Side-chain replacements in a nanobody designed against an NlpC/P60 domain-containing protein

The target was an NlpC/P60 domain-containing protein from Gammaproteobacteria, or possibly one domain of it, with the sequence: MLFRALGLVGTPYRYGGNTPDSGFDCSGLIGYVYRDAAGIALPRSTRELISLRAPSVKREALQAGDLVFFATAGGGKVSHAGIYVGEGRFVHAPSSGGTVRLDSLSTAYWLKSYIDAKRVLSPDRLARTP

The starting binder was a nanobody (VHH) with the sequence: EVQLVESGGGLVQPGRSLTLSCAASGFTSTNPPMGWYRQAPGKQRELVAAIFRDFTFYIDSVRGRFTISRDNAKNSIYLQMNSLRPEDTALYYCARYERPAGSSIGKEYWGQGTQVTVSS

A model of the two together, with the target as the first chain:
């Protein structure tokens, strides 16, 4: 999980994209990484991802692999998501950033827009896969 | 041909230090994610530490005691292990992730492992 997310940093952003060759949008990146790392098919949109029947995770209990969700367009409504990779950092494909990026949850922008996190994989499965 | 070769394992007393090395050869990418996993007898393999660019990661049980580093000129990563404890006893594997040419799916590459044994 962790290695696969990090290995995609620098891949071009592309609206509707979900492969390394075509580029990624935010949910396309998450879907690719989860399919590649765990063989799990996730919903394509950020709204569906935040509605998954997976445990919500408190910010203090984040572990690598958890999905993190943001309201970047205001109004408290989910508009962006990424994969937490530990150490306060997450991997995501922002439309404004041009590429898949590794950013910090502690910056003012991401801290202000943060709304939720979900754990799709158990900690044991995450520890066994790169 | 791609290869990862670990070295630096051994038998040491608790509280002592070891440095593990992993030399990579035959790979075409310049700065992929790399790291160290370990597997104790009867346990599942677990991530210990990872490095990618300026990002480093450690599991809680080793944070503050182990330090991962990378020397790009030698195409190598290292694990400095200080204050070793019996629970650190395991076979330590170097791991590297990258997508092979012509593949849409990435692959993990592993070394053969180097044994670290911590006992009095």
């Amino acid at each position: 999980m962790l290695f696969r997310a990090l290995g995609l940093v620098g891949t071009p952003y592309r609206y509707g994209g979900n492969t390394p060759d075509s580029g990624f949008d935010c949910s396309g990146l998450i879907g690719y990484v989860y399919r590649d790392a765990a063989g799990i098919a996730l919903p394509r949109s950020t709204r569906e991802l935040i509605s998954l029947r997976a445990p919500s995770v408190k910010r203090e209990a984040l572990q690598a692999g958890d999905l993190v969700f943001f309201a970047t367009a205001g109004g408290g409504k989910v508009s962006h998501a990424g994969i937490y990779v530990g150490e306060g950092r997450f991997v995501h494909a922002p439309s404004s950033g041009g590429t898949v990026r590794l950013d910090s949850l502690s910056t003012a922008y991401w801290l202000k827009s943060y709304i939720d996190a979900k754990r799709v994989l158990s900690p044991d499965r995450l520890a066994r896969t790169p | 041909e791609v290869q990862l070769v670990e070295s630096g394992g051994g038998l040491v007393q608790p509280g002592r230090s070891l440095t593990l090395s992993c030399a990579a050869s035959g790979f075409t990418s310049t700065n992929p994610p790399m790291g160290w996993y370990r597997q104790a007898p009867g346990k599942q393999r677990e991530l210990v530490a990872a490095i990618f660019r300026d990002f480093t990661f450690y599991i809680d049980s080793v944070r503050g005691r182990f330090t991962i580093s990378r020397d790009n000129a030698k195409n190598s990563i290292y694990l400095q292990m200080n204050s070793l404890r019996p629970e650190d006893t395991a076979l330590y594997y170097c791991a590297r992730y990258e997508r092979p040419a012509g593949s849409s799916i990435g692959k993990e590459y592993w070394g053969q492992g180097t044994q670290v044994t911590v006992s009095s």

Residues were numbered sequentially along each chain, not by an antibody scheme. The site centred on the target's N-terminal helix, which presented Leu2, Phe3, Arg4, Leu6 and Gly7. The binder's CDR2 reached from this helix to a patch formed by target Val85, Gly86, Glu87, Arg89 and Leu102, while CDR3 extended toward target Pro20, Tyr32 and Asp36. Framework residues met the target's C-terminal Ala127, Arg128 and Pro130.

All structures were computed, and each effect was judged by how a structure prediction model scored the interface, with nothing measured in the laboratory. Each mutant was made from and compared with the template, meaning the best design up to that point.

The double replacement F52W and F55M in CDR2 was predicted to be damaging, and the starting design remained the template. Trp52 kept the contacts of Phe52 with target Leu6 and Val9 and added Leu102. Phe55 had spread across target Leu2, Leu6, Val85, Gly86, Glu87, Arg89 and Leu102, whereas Met55 reached only Arg89 and Leu102. Gains elsewhere, including a backbone hydrogen bond from binder Tyr58 to target Glu87, did not compensate. Loss of the broad ring at position 55 was the likelier cause, although the replacements were not separated.

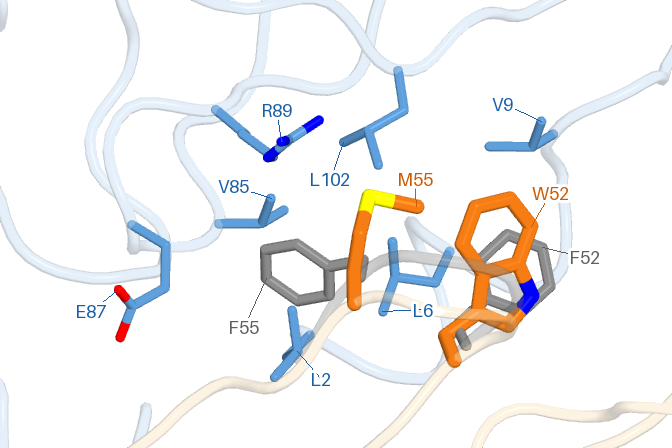
F52W and F55M, with old side chains in gray, new ones in orange, and target residues including Leu6, Val9, Arg89 and Leu102 in blue. Dashes in these pictures mark polar contacts in a single prediction; the text counts only contacts that most of the models share.

The CDR3 mutant Y97D was inferior by the score and was discarded. Tyr97 had rested against target Phe3 and Arg4 and hydrogen-bonded to Asp36. Asp97 still touched Phe3 and formed a salt bridge with Arg4, but the bond to Asp36 disappeared, as did the bridge from binder Glu108 to Arg4. The mutant appeared to have exchanged one ion pair for another while giving up an aromatic surface.

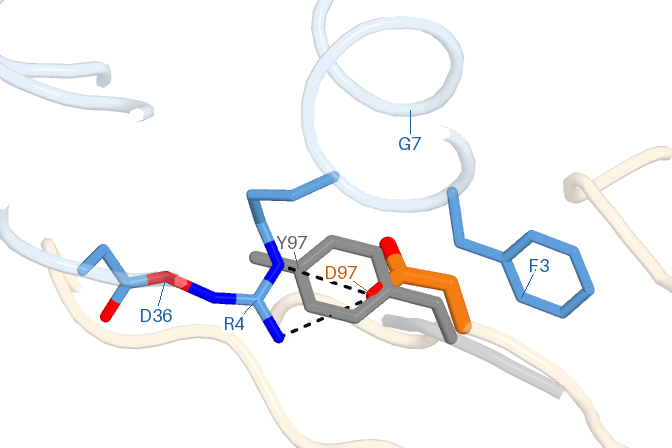
Y97D with target Phe3, Arg4, Gly7 and Asp36.

Combining P33G in CDR1 with E108L in CDR3 was expected to reduce affinity, and neither was kept. Pro33 had lain along target Phe3, Leu6 and Gly7, while Gly33 only grazed Phe3. Leu108 met Phe3 but lacked the glutamate's salt bridge to target Arg4 and its contact with Pro130, and the CDR2 contacts also shifted. Glycine removes packing surface and loosens the backbone, which may have explained the result, but its share could not be isolated.

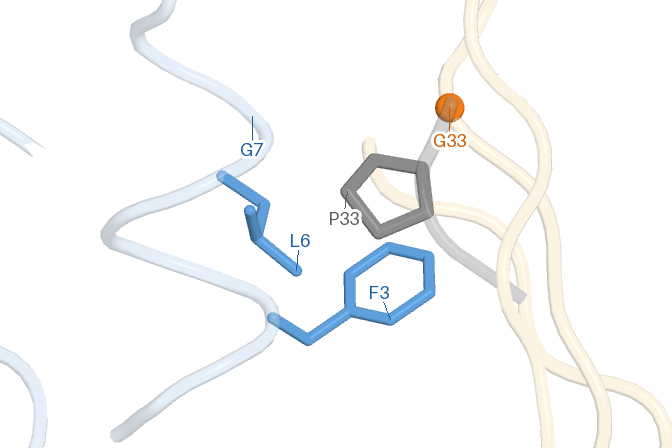
P33G with target Phe3, Leu6 and Gly7.

The mutant carrying F55R and Y97D was far less likely to bind, by the model, and was rejected. It could not be placed reliably on the target, so there were no new contacts to interpret. Y97D had already been unfavorable alone, and putting a charge where Phe55 had covered a largely nonpolar patch, beside the like charge of target Arg89, plausibly compounded the damage.

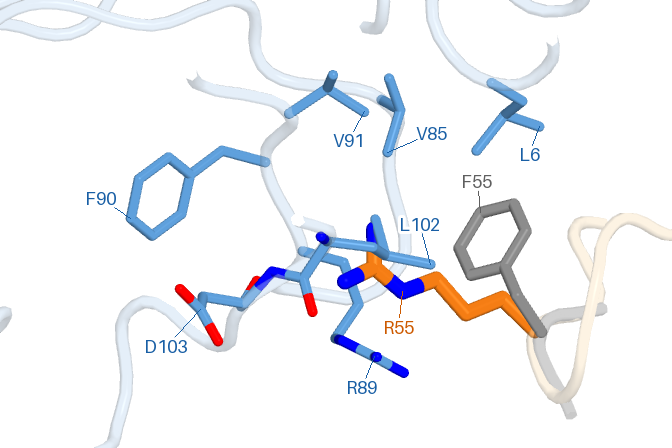
F55R laid onto the template's pose, with target residues including Leu6, Val85, Arg89 and Leu102.

The single replacement E108F was predicted to be advantageous, and this mutant became the template. Glu108 had paired with target Arg4 and touched Pro130. Phe108 gave up the salt bridge and lay against both Phe3 and Pro130, and binder Leu47 also came into contact with Phe3. Exposed salt bridges often contribute little because water competes for both charges, so covering these nonpolar rings was probably worth more.

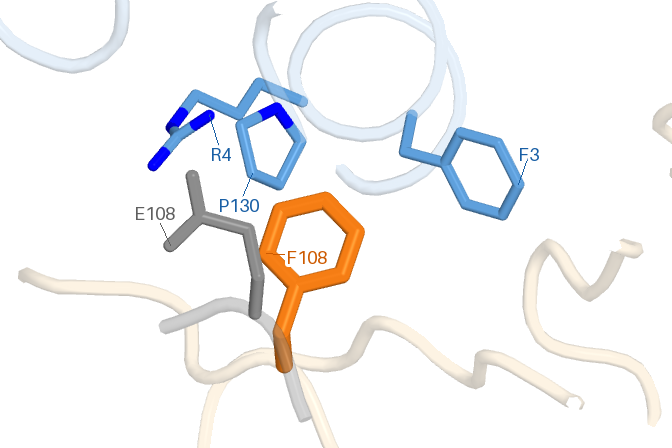
E108F with target Phe3, Arg4 and Pro130.

In CDR2, F57Y was predicted to be tolerated, with no clear change, and was not adopted. Tyr57 retained the phenylalanine's contacts with target Leu2 and Gly86 and also reached Ala64. The added hydroxyl found no hydrogen-bond partner on the target, consistent with the neutral result.

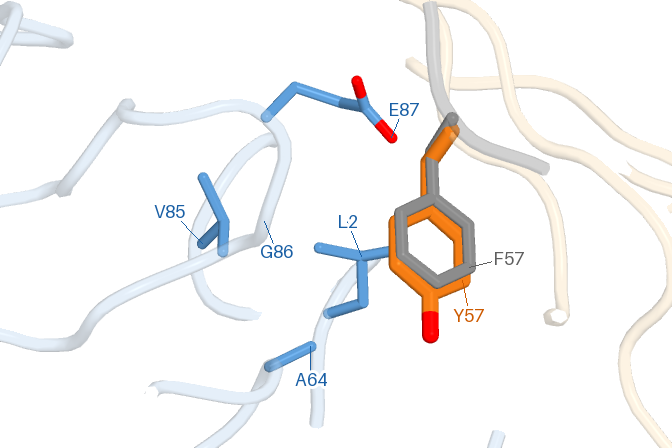
F57Y with target Leu2, Ala64, Val85, Gly86 and Glu87.

The neighboring replacement T56K was about equivalent by the score, leaving the template unchanged. Both threonine and lysine made only glancing contact with target Glu87. Placing a positive charge near an acidic residue was thus not enough to produce a salt bridge.

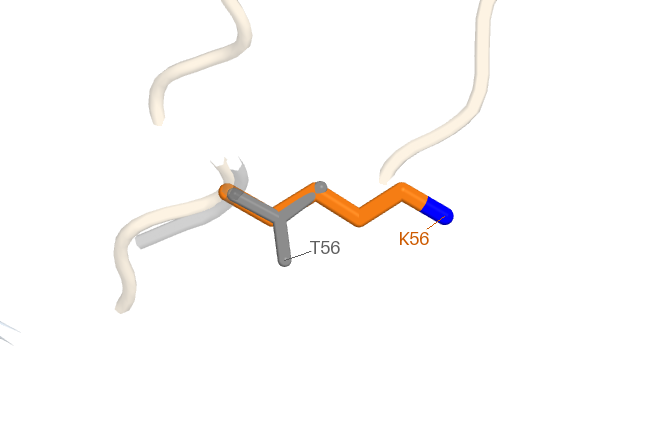
T56K, with no target residue close enough to be drawn.

With Y97L, the binder was less likely to bind, by the model, and Tyr97 was retained. In this template the tyrosine touched target Phe3, Arg4 and Gly7 and hydrogen-bonded to Asp36. Leucine kept only Phe3, and binder Arg99 lost its contact with target Pro20. Since neither aspartate nor leucine could substitute, the position seemed to depend on the reach and flat face of tyrosine, and perhaps its hydroxyl.

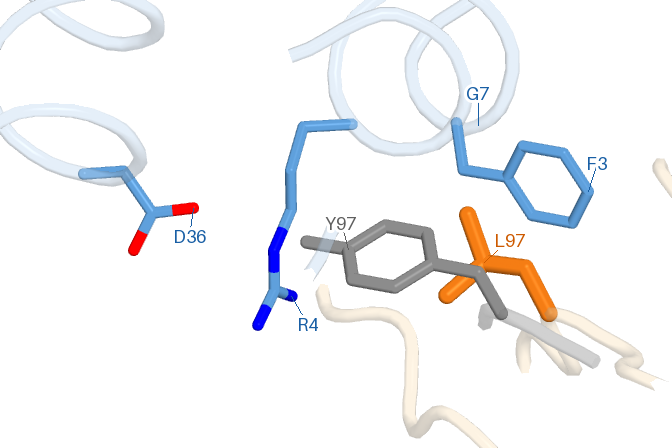
Y97L with target Phe3, Arg4, Gly7 and Asp36.

Together, A50I in CDR2 and A101G in CDR3 were expected to enhance affinity, and both entered the template. Ala50 had touched only target Phe3, whereas Ile50 spanned Leu2 and Phe3. Position 101 had no consistent target contact before or after. Binder Arg99 gained a hydrogen bond to target Thr11, binder Leu47 shifted its packing from Phe3 to Ala127, and binder Phe55 lost Leu2 and Gly86. Better filling of the space beside the helix was a reasonable explanation, though glycine may also have helped CDR3 settle.

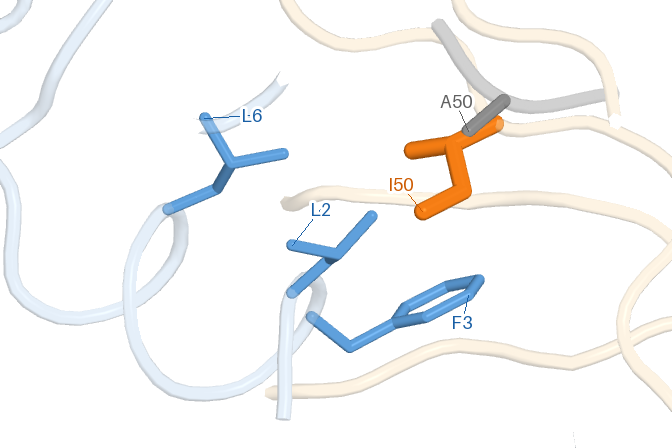
A50I with target Leu2, Phe3 and Leu6.

The reversion I50A, made along with F108P, was predicted to be damaging and was not carried forward. Ala50 no longer reached target Leu2. Phe108 had by now been contacting target Phe3, Arg4 and Pro130, of which proline kept only Pro130. Binder Arg99 also lost its bond to target Thr11, and binder Ser104 its packing against Asp21. Both replacements withdrew nonpolar surface from the helix, and proline may additionally have distorted CDR3, so either could have been responsible.

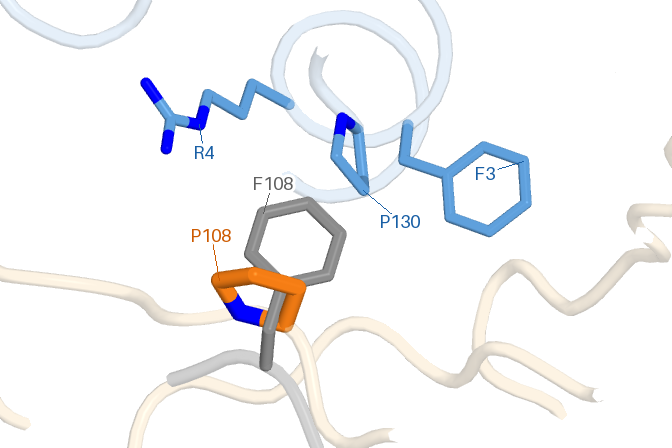
F108P with target Phe3, Arg4 and Pro130.

The CDR3 mutant G102Y was superior by the score and became the template. Gly102 had made no lasting contact, but Tyr102 lay against target Gly10 and formed a backbone hydrogen bond to Thr11. Nearby, binder Arg99 bonded to the backbone of target Gly7, and binder Ser103 paired backbone to backbone with Asp21, which Ser104 released. A target glycine leaves its backbone open to close approach, and a large side chain resting there may have anchored this part of CDR3.

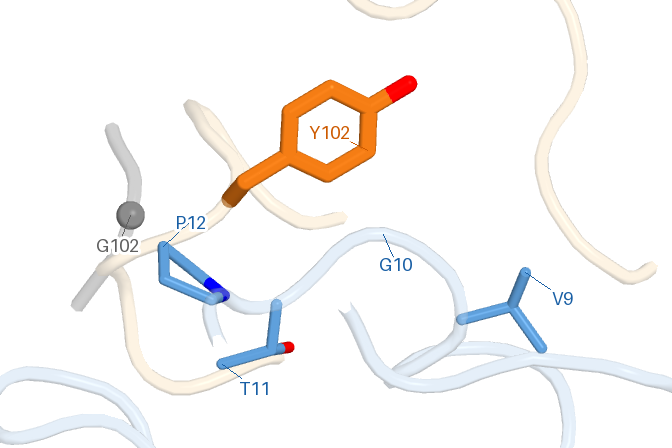
G102Y, with the previous binder laid onto the new pose beside target Val9, Gly10, Thr11 and Pro12.

Pairing F57Y with F108M was expected to leave affinity about the same, so the template stood. Tyr57 matched the contacts of Phe57 with target Leu2, Ala64 and Gly86. Met108 held target Phe3 and Pro130 but not Arg4, and binder Tyr102 lost its backbone bond to Thr11. As F57Y alone had been neutral, a flexible nonpolar side chain bridging Phe3 and Pro130 appeared adequate at position 108.

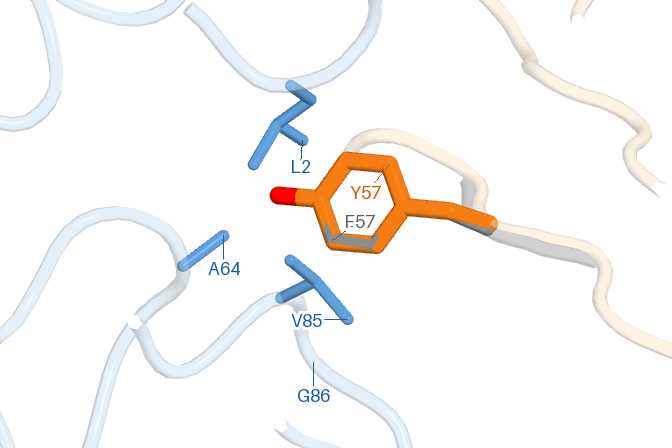
F57Y with target Leu2, Ala64, Val85 and Gly86.

The replacement R99L in CDR3 was expected to reduce affinity and was set aside. Arg99 had touched target Leu8 and hydrogen-bonded to Thr11 and the Gly7 backbone. Leu99 contacted Leu8 and Pro20 but could form neither bond. Binder Tyr102 also lost its hold on target Gly10 and Thr11, and binder Ser103 its bond to Asp21, although Ser104 gained a backbone bond to target Tyr32. The arginine's polar tip therefore seemed to position the surrounding loop.

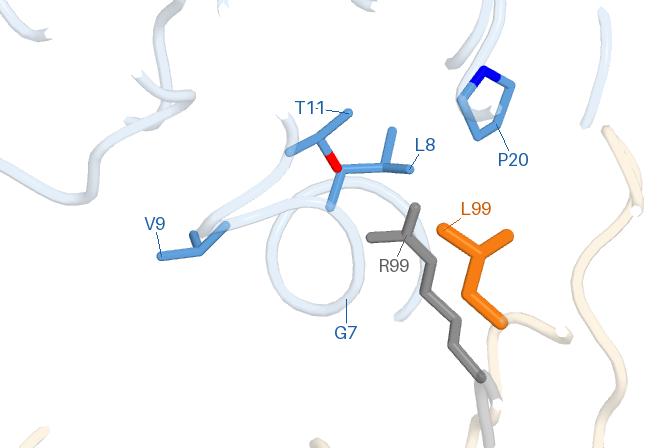
R99L with target Gly7, Leu8, Val9, Thr11 and Pro20.

The mutant with F57I and I105V was about as likely to bind as the template, by the model, and was not kept. Ile57 only brushed target Ala64, Val85 and Gly86, where Phe57 had sat against Leu2, Ala64 and Gly86. Position 105 stayed at the fringe of target Pro20 and Tyr32. A salt bridge from binder Asp54 to target Arg89 was also lost, and the contacts did not explain why these losses cost so little.

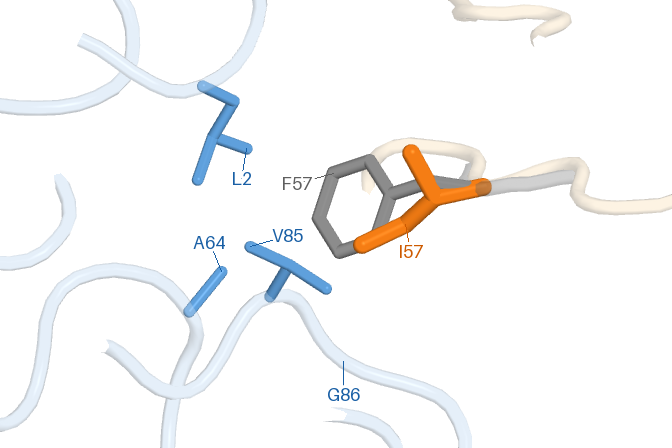
F57I with target Leu2, Ala64, Val85 and Gly86.

In the binder's CDR3, Y102L was predicted to be tolerated without gain, and Tyr102 stayed. Leucine still covered target Gly10 but lacked the backbone hydrogen bond to Thr11. This suggested that the advantage over glycine came mainly from packing, with neither the aromatic ring nor that bond being essential.

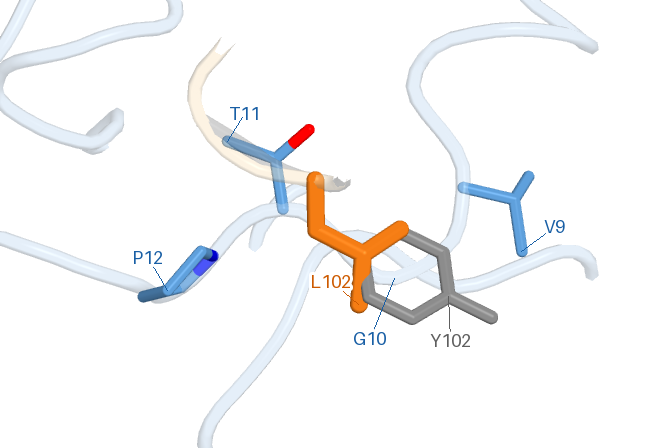
Y102L with target Val9, Gly10, Thr11 and Pro12.

The best design overall carried A50I, A101G, G102Y and E108F. It was far superior to the starting design by the score, and its interface was predicted with confidence. Its sequence was: EVQLVESGGGLVQPGRSLTLSCAASGFTSTNPPMGWYRQAPGKQRELVAIIFRDFTFYIDSVRGRFTISRDNAKNSIYLQMNSLRPEDTALYYCARYERPGYSSIGKFYWGQGTQVTVSS

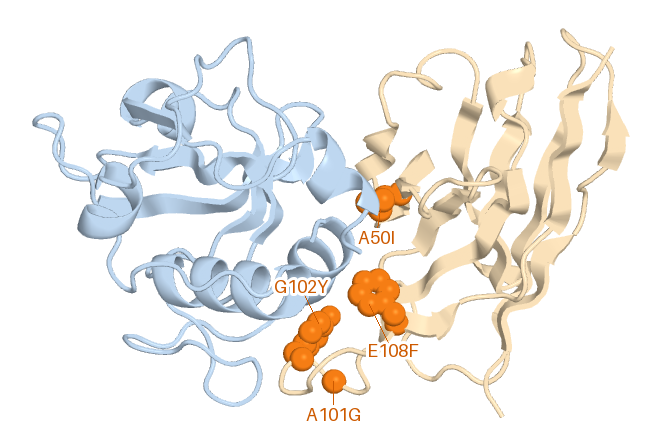
The final complex, with the target in pale blue, the binder in pale orange and side chains that differ from the start as orange spheres.

Taken together, the predictions favored a binder that enclosed the target's N-terminal helix in nonpolar side chains. These were tyrosine at binder position 97, phenylalanine or methionine at 108 across target Phe3 and Pro130, and, on the evidence of double mutants only, isoleucine at 50, proline at 33 and phenylalanine at 55 over the patch around target Val85 and Leu102. Along target Gly7 to Thr11, they favored a hydrogen-bonding arginine at binder position 99 and a bulky residue such as tyrosine or leucine at 102. Binder positions 56, 57 and 105 accepted the replacements tried without benefit. The predictions disfavored mutants that traded the rings at 55 or 97 for charged or aliphatic side chains, removed the polar tip of Arg99, or withdrew packing from the helix through glycine at 33 or alanine at 50 with proline at 108.